Nanobody variants against an addiction module antitoxin

The nanobody covered a patch of the addiction module antitoxin where hydrophobic side chains from strands and a neighboring loop met the end of the chain, with glutamates and lysines around the rim. All structures and binding effects described here were computed, and none was measured.

Target sequence: MESMKLLKTLMSIKRLCVKYEIRVLKEYKKNYKKLTLKEKDLVDEIVYRLSNNETLERKYKDHKLKGEFKELRECHVKPDLLLIYQKQDDKLILTCINIGSHSELF

Starting nanobody: QWQLVESGGGLVQAGGSLRLSCTASGFTFSDYNMGWYRQTAGNEREWVAFIVGGELTLYADSVKGRFTISRDNAKNTVYLQMNSLKPEDTAVYYCAAGKGFDPGALHWGQGTPVTVSS

A model of the two together, with the target as the first chain:
């Protein structure tokens, strides 16, 4: 009984210890520089949490893109500040692809 | 004003290779994501490959491991290296350009036909 609970807990701890190498693309860097200090802090916190394999709360609306972009994900740092990223579980790489408003990205 | 001009199509036997090129003009090439689509008679265009920001490559499952997309921003050119070709790869291949992540906002070339014979 207790050994099964311990095993499940240890497997959960191992999953939370998974870390992804963060990479950033040229367009992310360019648009990141335009953000306010507060916005930079917000996106850096989210990127850090994603790189530690965390699941974001529902308010961030984290989801896959559609069609040819289905390997990519979007989340809402703010209602109109979107992070486009790729998380490659097989390579342990988190790539920040772009950051911007909905109209800028879509 | 906007132009995308494909070249390199032709007839090739199964197992062979072709390299497609697409030269762009009339826009700032480095600002755009570039891709390749293909179309057979009576069907909708099928996505083949996309290169995002000159660094990230995406492929349709049917071509992964056989096709490689690349770009040369100094030449305003995107390439599609097609290896291990199959008769099912027979289509008109189209170059495409888009700035965002909206497939409906693509600009298209005129296409280059590829025929793979068995």
């Amino acid at each position: 009984m207790e050994s099964m609970k311990l095993l499940k807990t240890l497997m959960s701890i191992k999953r939370l210890c998974v870390k992804y190498e963060i990479r950033v693309l040229k367009e992310y860097k360019k648009n990141y520089k335009k953000l306010t200090l507060k916005e930079k802090d917000l996106v850096d916190e989210i990127v850090y949490r994603l790189s530690n394999n965390e699941t974001l709360e529902r308010k961030y609306k984290d989801h896959k893109l559609k069609g040819e972009f289905k390997e990519l994900r979007e989340c809402h740092v703010k209602p109109d500040l979107l992070l486009i990223y790729q998380k490659q579980d097989d390579k342990l790489i988190l790539t920040c692809i772009n950051i911007g408003s909905h109209s800028e990205l879509f | 004003q906007w132009q995308l001009v494909e070249s390199g199509g032709g007839l090739v036997q199964a197992g062979g290779s072709l390299r497609l090129s697409c030269t762009a003009s009339g826009f700032t090439f480095s600002d755009y994501n570039m891709g390749w689509y293909r179309q057979t008679a009576g069907n909708e265009r099928e996505w083949v490959a996309f290169i995002v920001g000159g660094e990230l490559t995406l492929y349709a499952d049917s071509v992964k491991g056989r096709f490689t997309i690349s770009r040369d921003n100094a030449k305003n050119t995107v390439y599609l290296q097609m290896n291990s070709l199959k008769p099912e790869d027979t289509a008109v291949y189209y170059c495409a350009a888009g700035k965002g992540f909206d497939p409906g906002a693509l600009h298209w070339g005129q296409g280059t036909p590829v025929t793979v014979s068995s």

Numbering runs sequentially along each chain rather than by an antibody scheme. At the start, the binder's Phe101 in CDR3 lay against target Leu65, Phe69, Leu72, Ile84, Ile97 and Phe106, with a main-chain hydrogen bond to target Leu105. CDR2 stretched from target Leu25 and Lys26 to Leu72, while the framework met target Glu68 and Glu71. Each design was made from, and compared with, the best one so far, called the parent.

Isoleucine in place of Gly100 in CDR3 gave a much poorer predicted binder. The glycine had grazed target Phe69 and Leu105, and isoleucine rested against Leu105. Since added contact did not help, the loop may need glycine's small size or backbone freedom here.

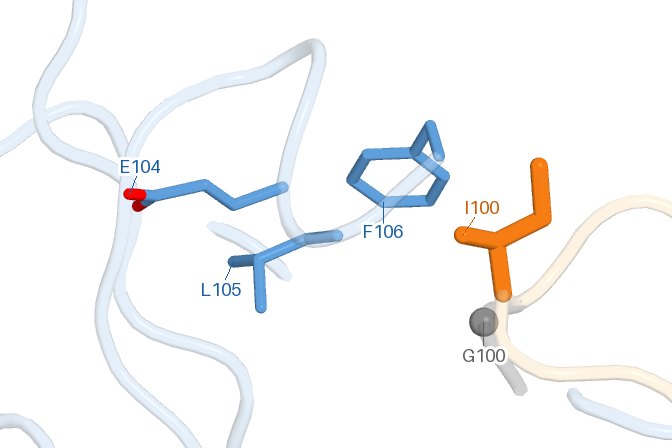
Isoleucine in place of Gly100 near target Leu105 and Phe106, with the old residue gray, the new one orange and target residues blue. In every panel, a dashed line is a polar contact in that particular model; the text goes by what most predictions agree on, which may be fewer bonds.

With valine in place of Gly100 and lysine in place of Pro103, predicted affinity fell. Valine also met target Leu105. Proline had lain against target Glu68 and Phe69, whereas lysine only brushed Glu68. Either CDR3 change could have been responsible.

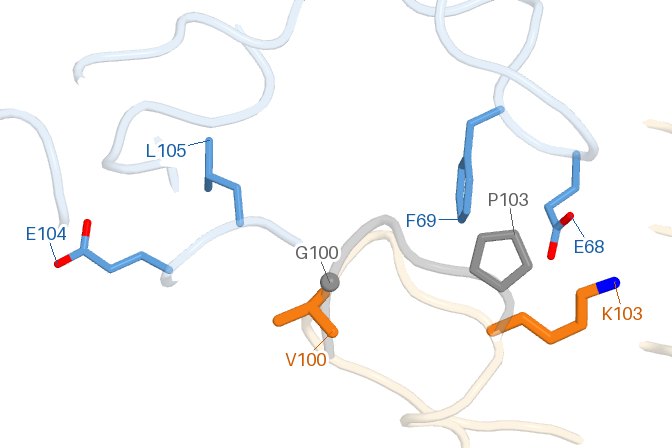
Valine in place of Gly100 and lysine in place of Pro103, near target Glu68, Phe69 and Leu105.

Glutamate in place of Gly54 in CDR2, together with lysine in place of Ala105 in CDR3, was favored by the calculation, and this design became the parent. Neither old residue had held a lasting contact. The glutamate formed a salt bridge with target Lys26, and the lysine lay along target Phe106 and hydrogen-bonded to its backbone. Both added polar contacts at the rim, so the credit could not be divided.

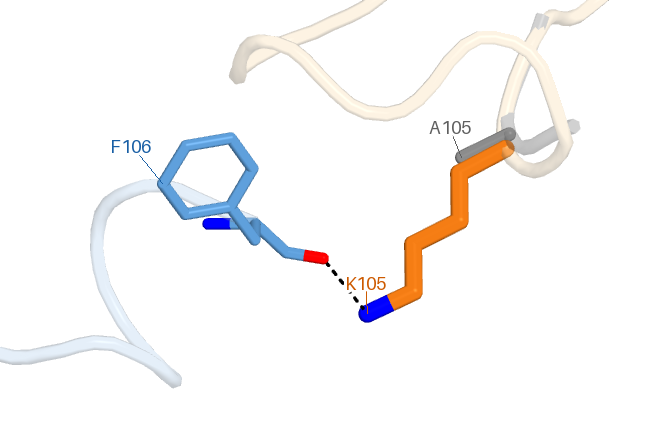
Lysine in place of Ala105, beside target Phe106.

Glycine in place of Glu54, leucine in place of Gly98 and glycine in place of Lys105 were together predicted to be neutral, leaving the parent unchanged. The glycines gave up the contacts with target Lys26 and Phe106. However, leucine reached target Phe69 from a previously idle CDR3 position, and binder Asp31 paired with target Lys30. Gains and losses may have cancelled.

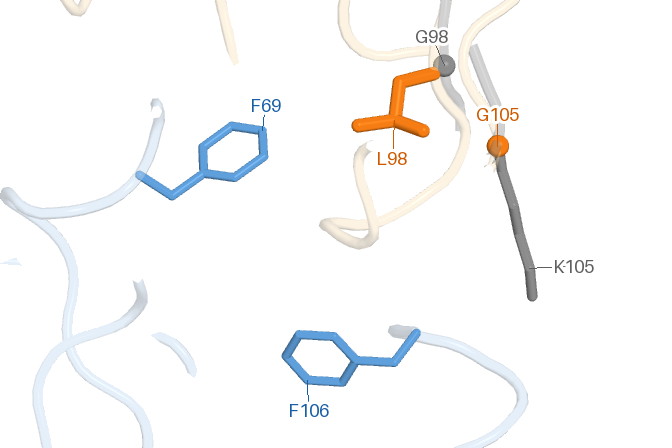
Glycine in place of Lys105 and leucine in place of Gly98, with target Phe69 and Phe106.

A design with glutamine in place of Glu54, phenylalanine in place of Leu56 and valine in place of Gly100 was a poorer predicted binder. In CDR2, the ring kept leucine's contacts with target Leu72 and Ile97 and added Leu25, Gln86 and Thr95. Valine met target Leu105 and Phe106, but the uncharged glutamine lost the salt bridge, and binder Phe101 slipped off target Ile97. Those losses, or that of the glycine, may have outweighed the wider packing.

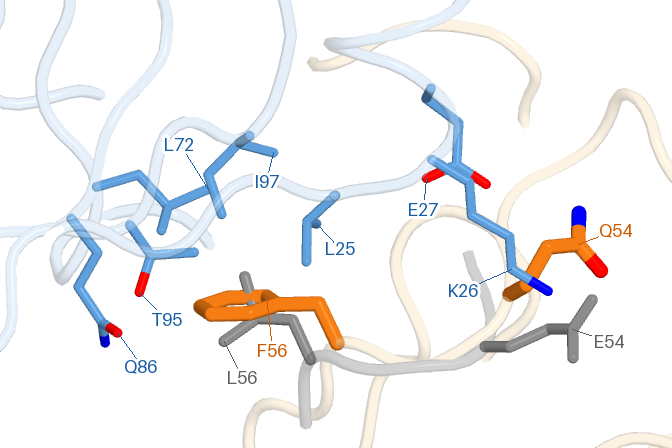
Phenylalanine in place of Leu56 and glutamine in place of Glu54, near target Leu25, Lys26 and Ile97.

Isoleucine in place of Val52 and proline in place of Asp102 were expected to hurt badly. In CDR2, valine had skimmed target Phe69 and Ile97, while isoleucine skimmed Leu25. In CDR3, proline added target Phe69 to the aspartate's contact with Phe106, but binder Phe101 lost Phe106 and CDR2 lost some packing. Proline restricts the backbone and may have distorted the loop.

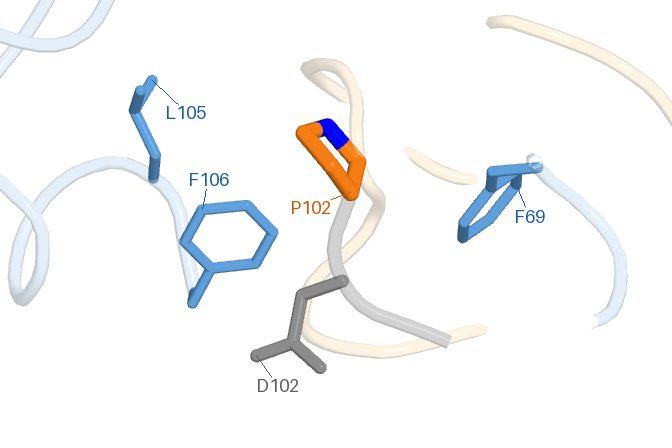
Proline in place of Asp102 near target Phe69 and Phe106, with the old binder laid onto the new pose.

Arginine in place of Lys105 left predicted affinity about level, and lysine stayed. Arginine kept the charge but only grazed target Phe106, without the hydrogen bond. That bond was apparently dispensable, or else offset by packing shifts such as binder Phe101 meeting target Leu105.

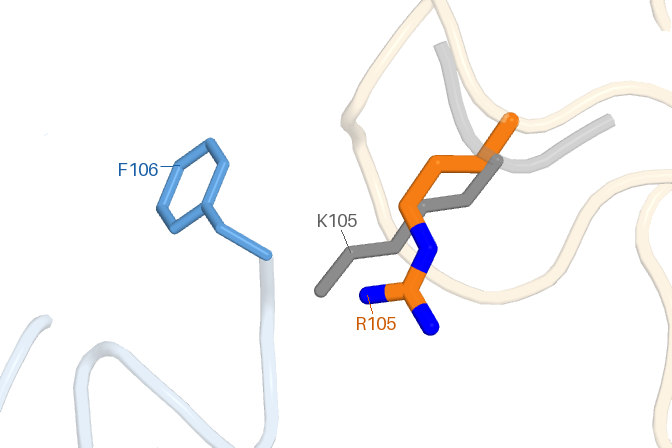
Arginine in place of Lys105, beside target Phe106.

With tryptophan in place of Glu54 and arginine in place of Glu55, predicted affinity fell sharply. The glutamates had paired with target Lys26 and rested on target Leu25, respectively, and neither replacement found a steady partner. Removing two negative charges and adding a positive one probably suited the target lysine poorly.

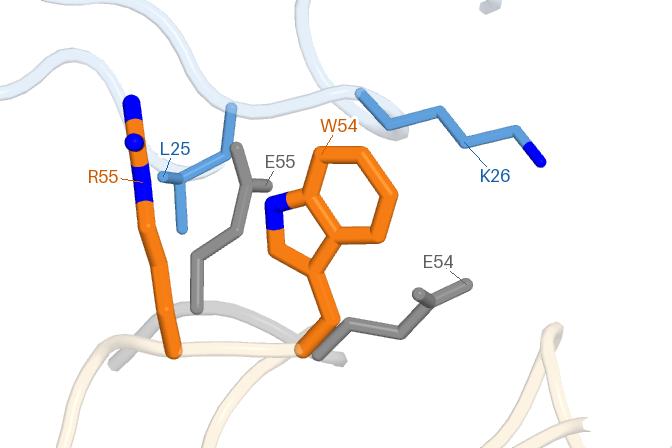
Tryptophan in place of Glu54 and arginine in place of Glu55, near target Leu25 and Lys26.

Aspartate in place of Glu54, phenylalanine in place of Leu56 and serine in place of Gly104 gave a better predicted binder, and all three were carried forward. The shorter acid kept the salt bridge with target Lys26, and the ring again spread onto target Leu25, Gln86 and Thr95. The CDR3 serine, like the glycine, made no lasting contact. No single change could be credited.

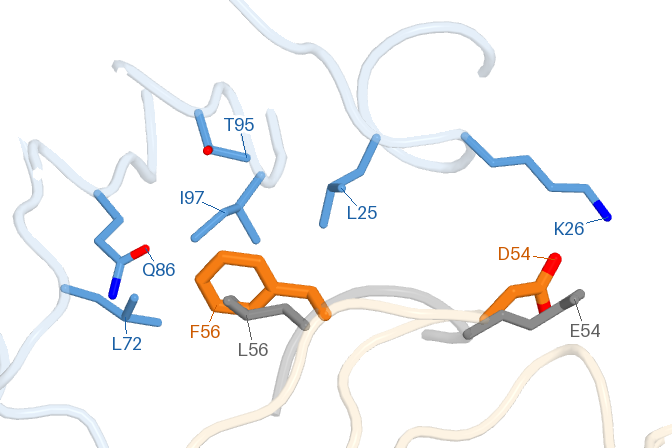
Phenylalanine in place of Leu56 and aspartate in place of Glu54, near target Lys26, Gln86 and Thr95.

Valine in place of Asp102 was disfavored by the calculation. Both residues lay against target Phe106, but with valine, binder Lys105 lost its hydrogen bond there and binder Asp61 came close to the like-charged target Glu71. The aspartate may help organize the loop.

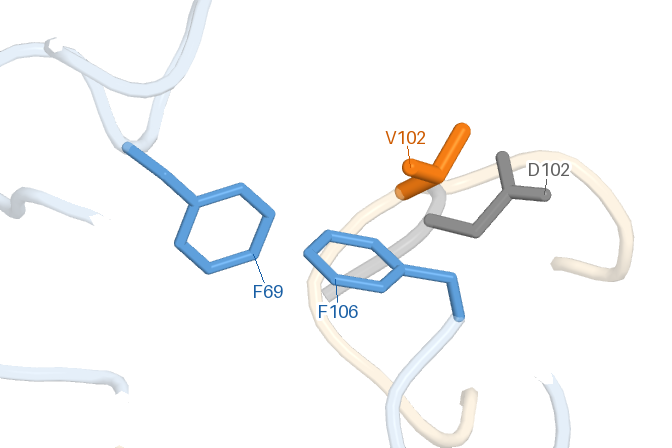
Valine in place of Asp102, with target Phe69 and Phe106.

Leucine in place of Phe56 was predicted to be neutral, so the parent kept phenylalanine. Leucine held target Leu25 and Ile97 while releasing Leu72, Gln86 and Thr95, which suggested that the ring's extra reach was worth little by itself.

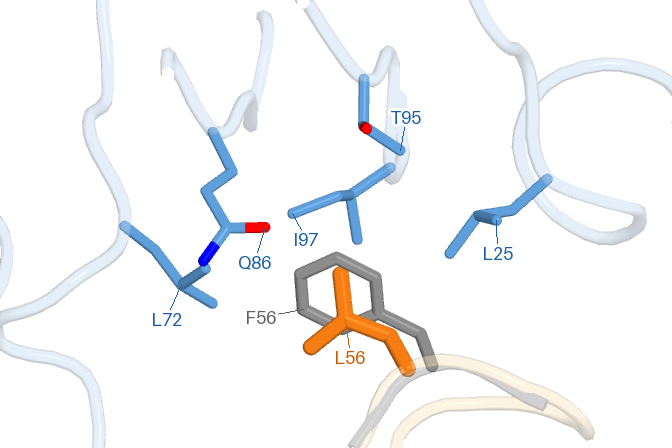
Leucine in place of Phe56, among target Leu25, Leu72, Gln86, Thr95 and Ile97.

Histidine in place of Leu58 in CDR2 was predicted to be strongly deleterious. Leucine had touched target Phe69, Glu71 and Leu72. Histidine kept only Glu71, and binder Lys64 lost its salt bridge to that residue. The polar ring was probably a poor cover for this hydrophobic spot, and new contacts by binder Glu55 did not compensate.

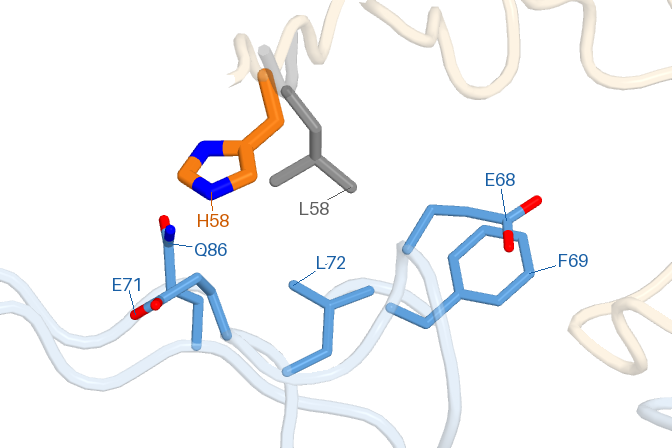
Histidine in place of Leu58, near target Phe69, Glu71 and Leu72.

Glutamate in place of Phe101 with methionine in place of Asp102 made a far poorer predicted binder. The old pair had covered the hydrophobic center and target Phe106, whereas the variant could not be placed reliably, leaving its contacts unknown. Burying a carboxylate among nonpolar side chains would be costly, though methionine may have contributed.

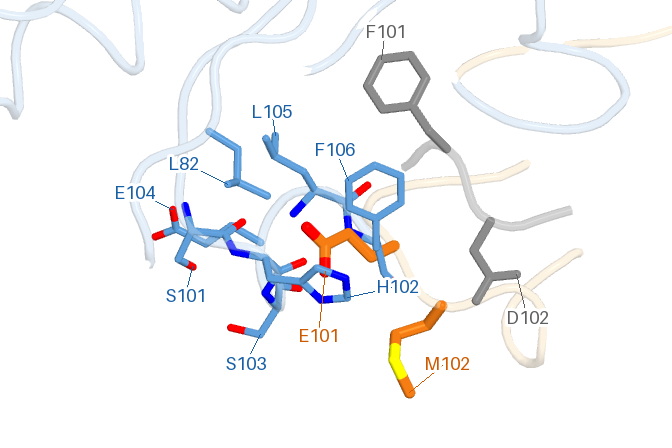
Glutamate in place of Phe101 and methionine in place of Asp102, laid onto the earlier design's pose near target Leu105 and Phe106.

With proline in place of Phe101 alone, predicted affinity dropped steeply. Again no trustworthy binding arrangement emerged. Proline lacks both the aromatic ring that lay among target Phe69, Leu72, Ile84 and Ile97 and a backbone amide hydrogen, so packing and loop geometry may both have suffered.

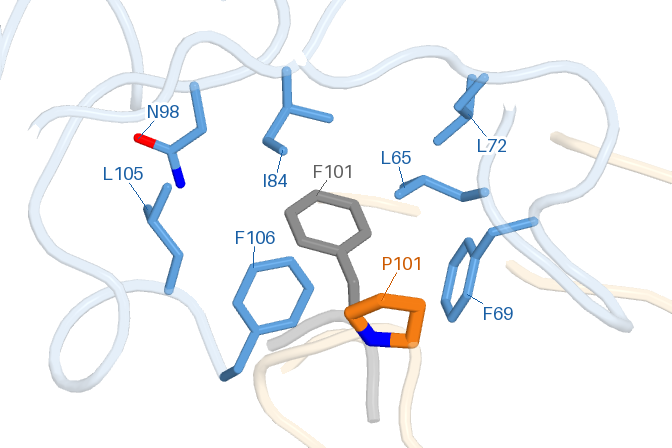
Proline in place of Phe101, with target Phe69, Leu72, Ile84 and Leu105.

Tyrosine in place of Asp102 was strongly disfavored by the calculation. It too rested on target Phe106, but binder Pro103 left target Phe69, and binder Lys105 lost its hydrogen bond. As with valine, the losses appeared at other residues, consistent with a structural role for the aspartate.

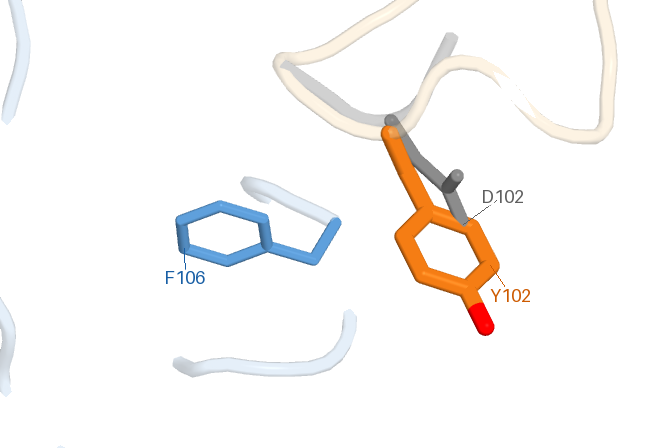
Tyrosine in place of Asp102, beside target Phe106.

Tyrosine in place of Phe56, leucine in place of Gly100 and glutamate in place of Asp102 were together expected to hurt greatly. The modelled complex was too uncertain for contacts to explain why. Earlier single changes cast suspicion on binder positions 100 and 102, without clearing the tyrosine.

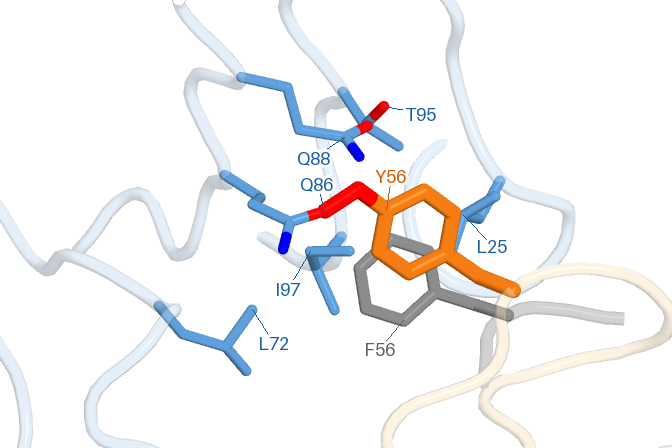
Tyrosine in place of Phe56, near target Leu25, Gln86 and Ile97.

With isoleucine in place of Val52 alone, predicted affinity rose, and this design became the parent. Valine had lightly touched target Leu25 and Ile97, and isoleucine also brushed Phe69 and Leu72. Binder Phe101 gained target Asn98 and Leu105, and binder Asp61 paired with target Lys70, although binder Leu58 left Phe69. The extra carbon may have settled the interface more snugly. In hindsight, proline was the likelier culprit when it accompanied this change.

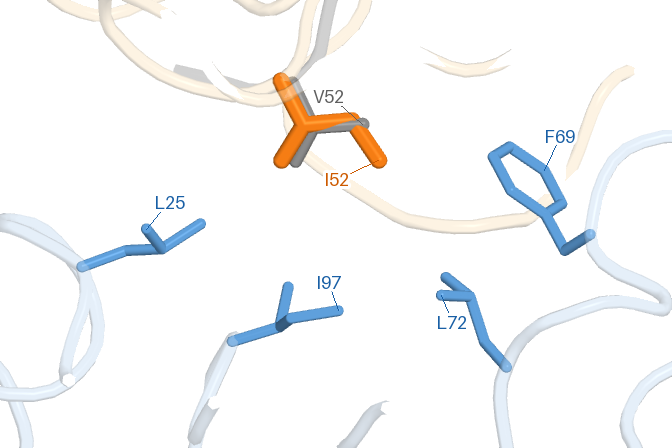
Isoleucine in place of Val52, among target Leu25, Phe69, Leu72 and Ile97.

Isoleucine in place of Thr28, leucine in place of Phe56 and leucine in place of Gly98 made a comparable predicted binder and were not kept. Binder position 28, in CDR1, stayed clear of the target. Binder Leu56 retained the ring's partners except target Leu72, and binder Leu98 again reached target Phe69. Meanwhile binder Phe101 lost its newly gained contacts, perhaps offsetting any benefit.

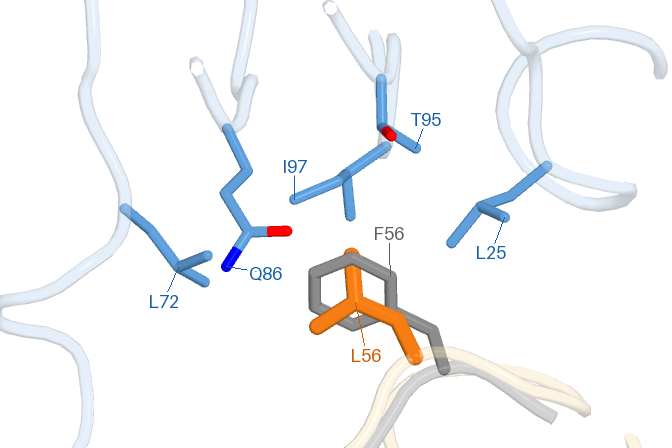
Leucine in place of Phe56, with target Leu25, Leu72, Gln86, Thr95 and Ile97.

The best design overall, a far better predicted binder than the start with a confidently modelled interface, carried Ile52, Asp54, Phe56, Ser104 and Lys105.

Its sequence: QWQLVESGGGLVQAGGSLRLSCTASGFTFSDYNMGWYRQTAGNEREWVAFIIGDEFTLYADSVKGRFTISRDNAKNTVYLQMNSLKPEDTAVYYCAAGKGFDPSKLHWGQGTPVTVSS

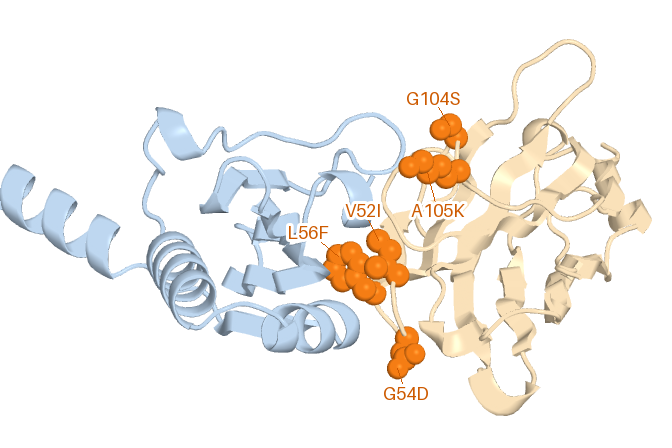
The whole final complex, with the target pale blue, the binder pale orange and side chains that differ from the start as orange spheres.

The predictions favored a binder that set Phe101 into the hydrophobic center around target Phe69, Leu72, Ile84 and Ile97, flanked by its own Gly100 and Asp102. In CDR2 they favored nonpolar cover from isoleucine at 52, leucine at 58 and either phenylalanine or leucine at 56. At the rim, the best design matched charges, with binder Asp54, Asp61 and Lys64 facing target Lys26, Lys70 and Glu71, though none of these pairs was tested alone. Lysine and arginine served about equally at binder position 105. The calculation disfavored designs that enlarged Gly100, replaced Phe101 or Asp102, put histidine at 58, or traded the acids at 54 and 55 for bulk and positive charge.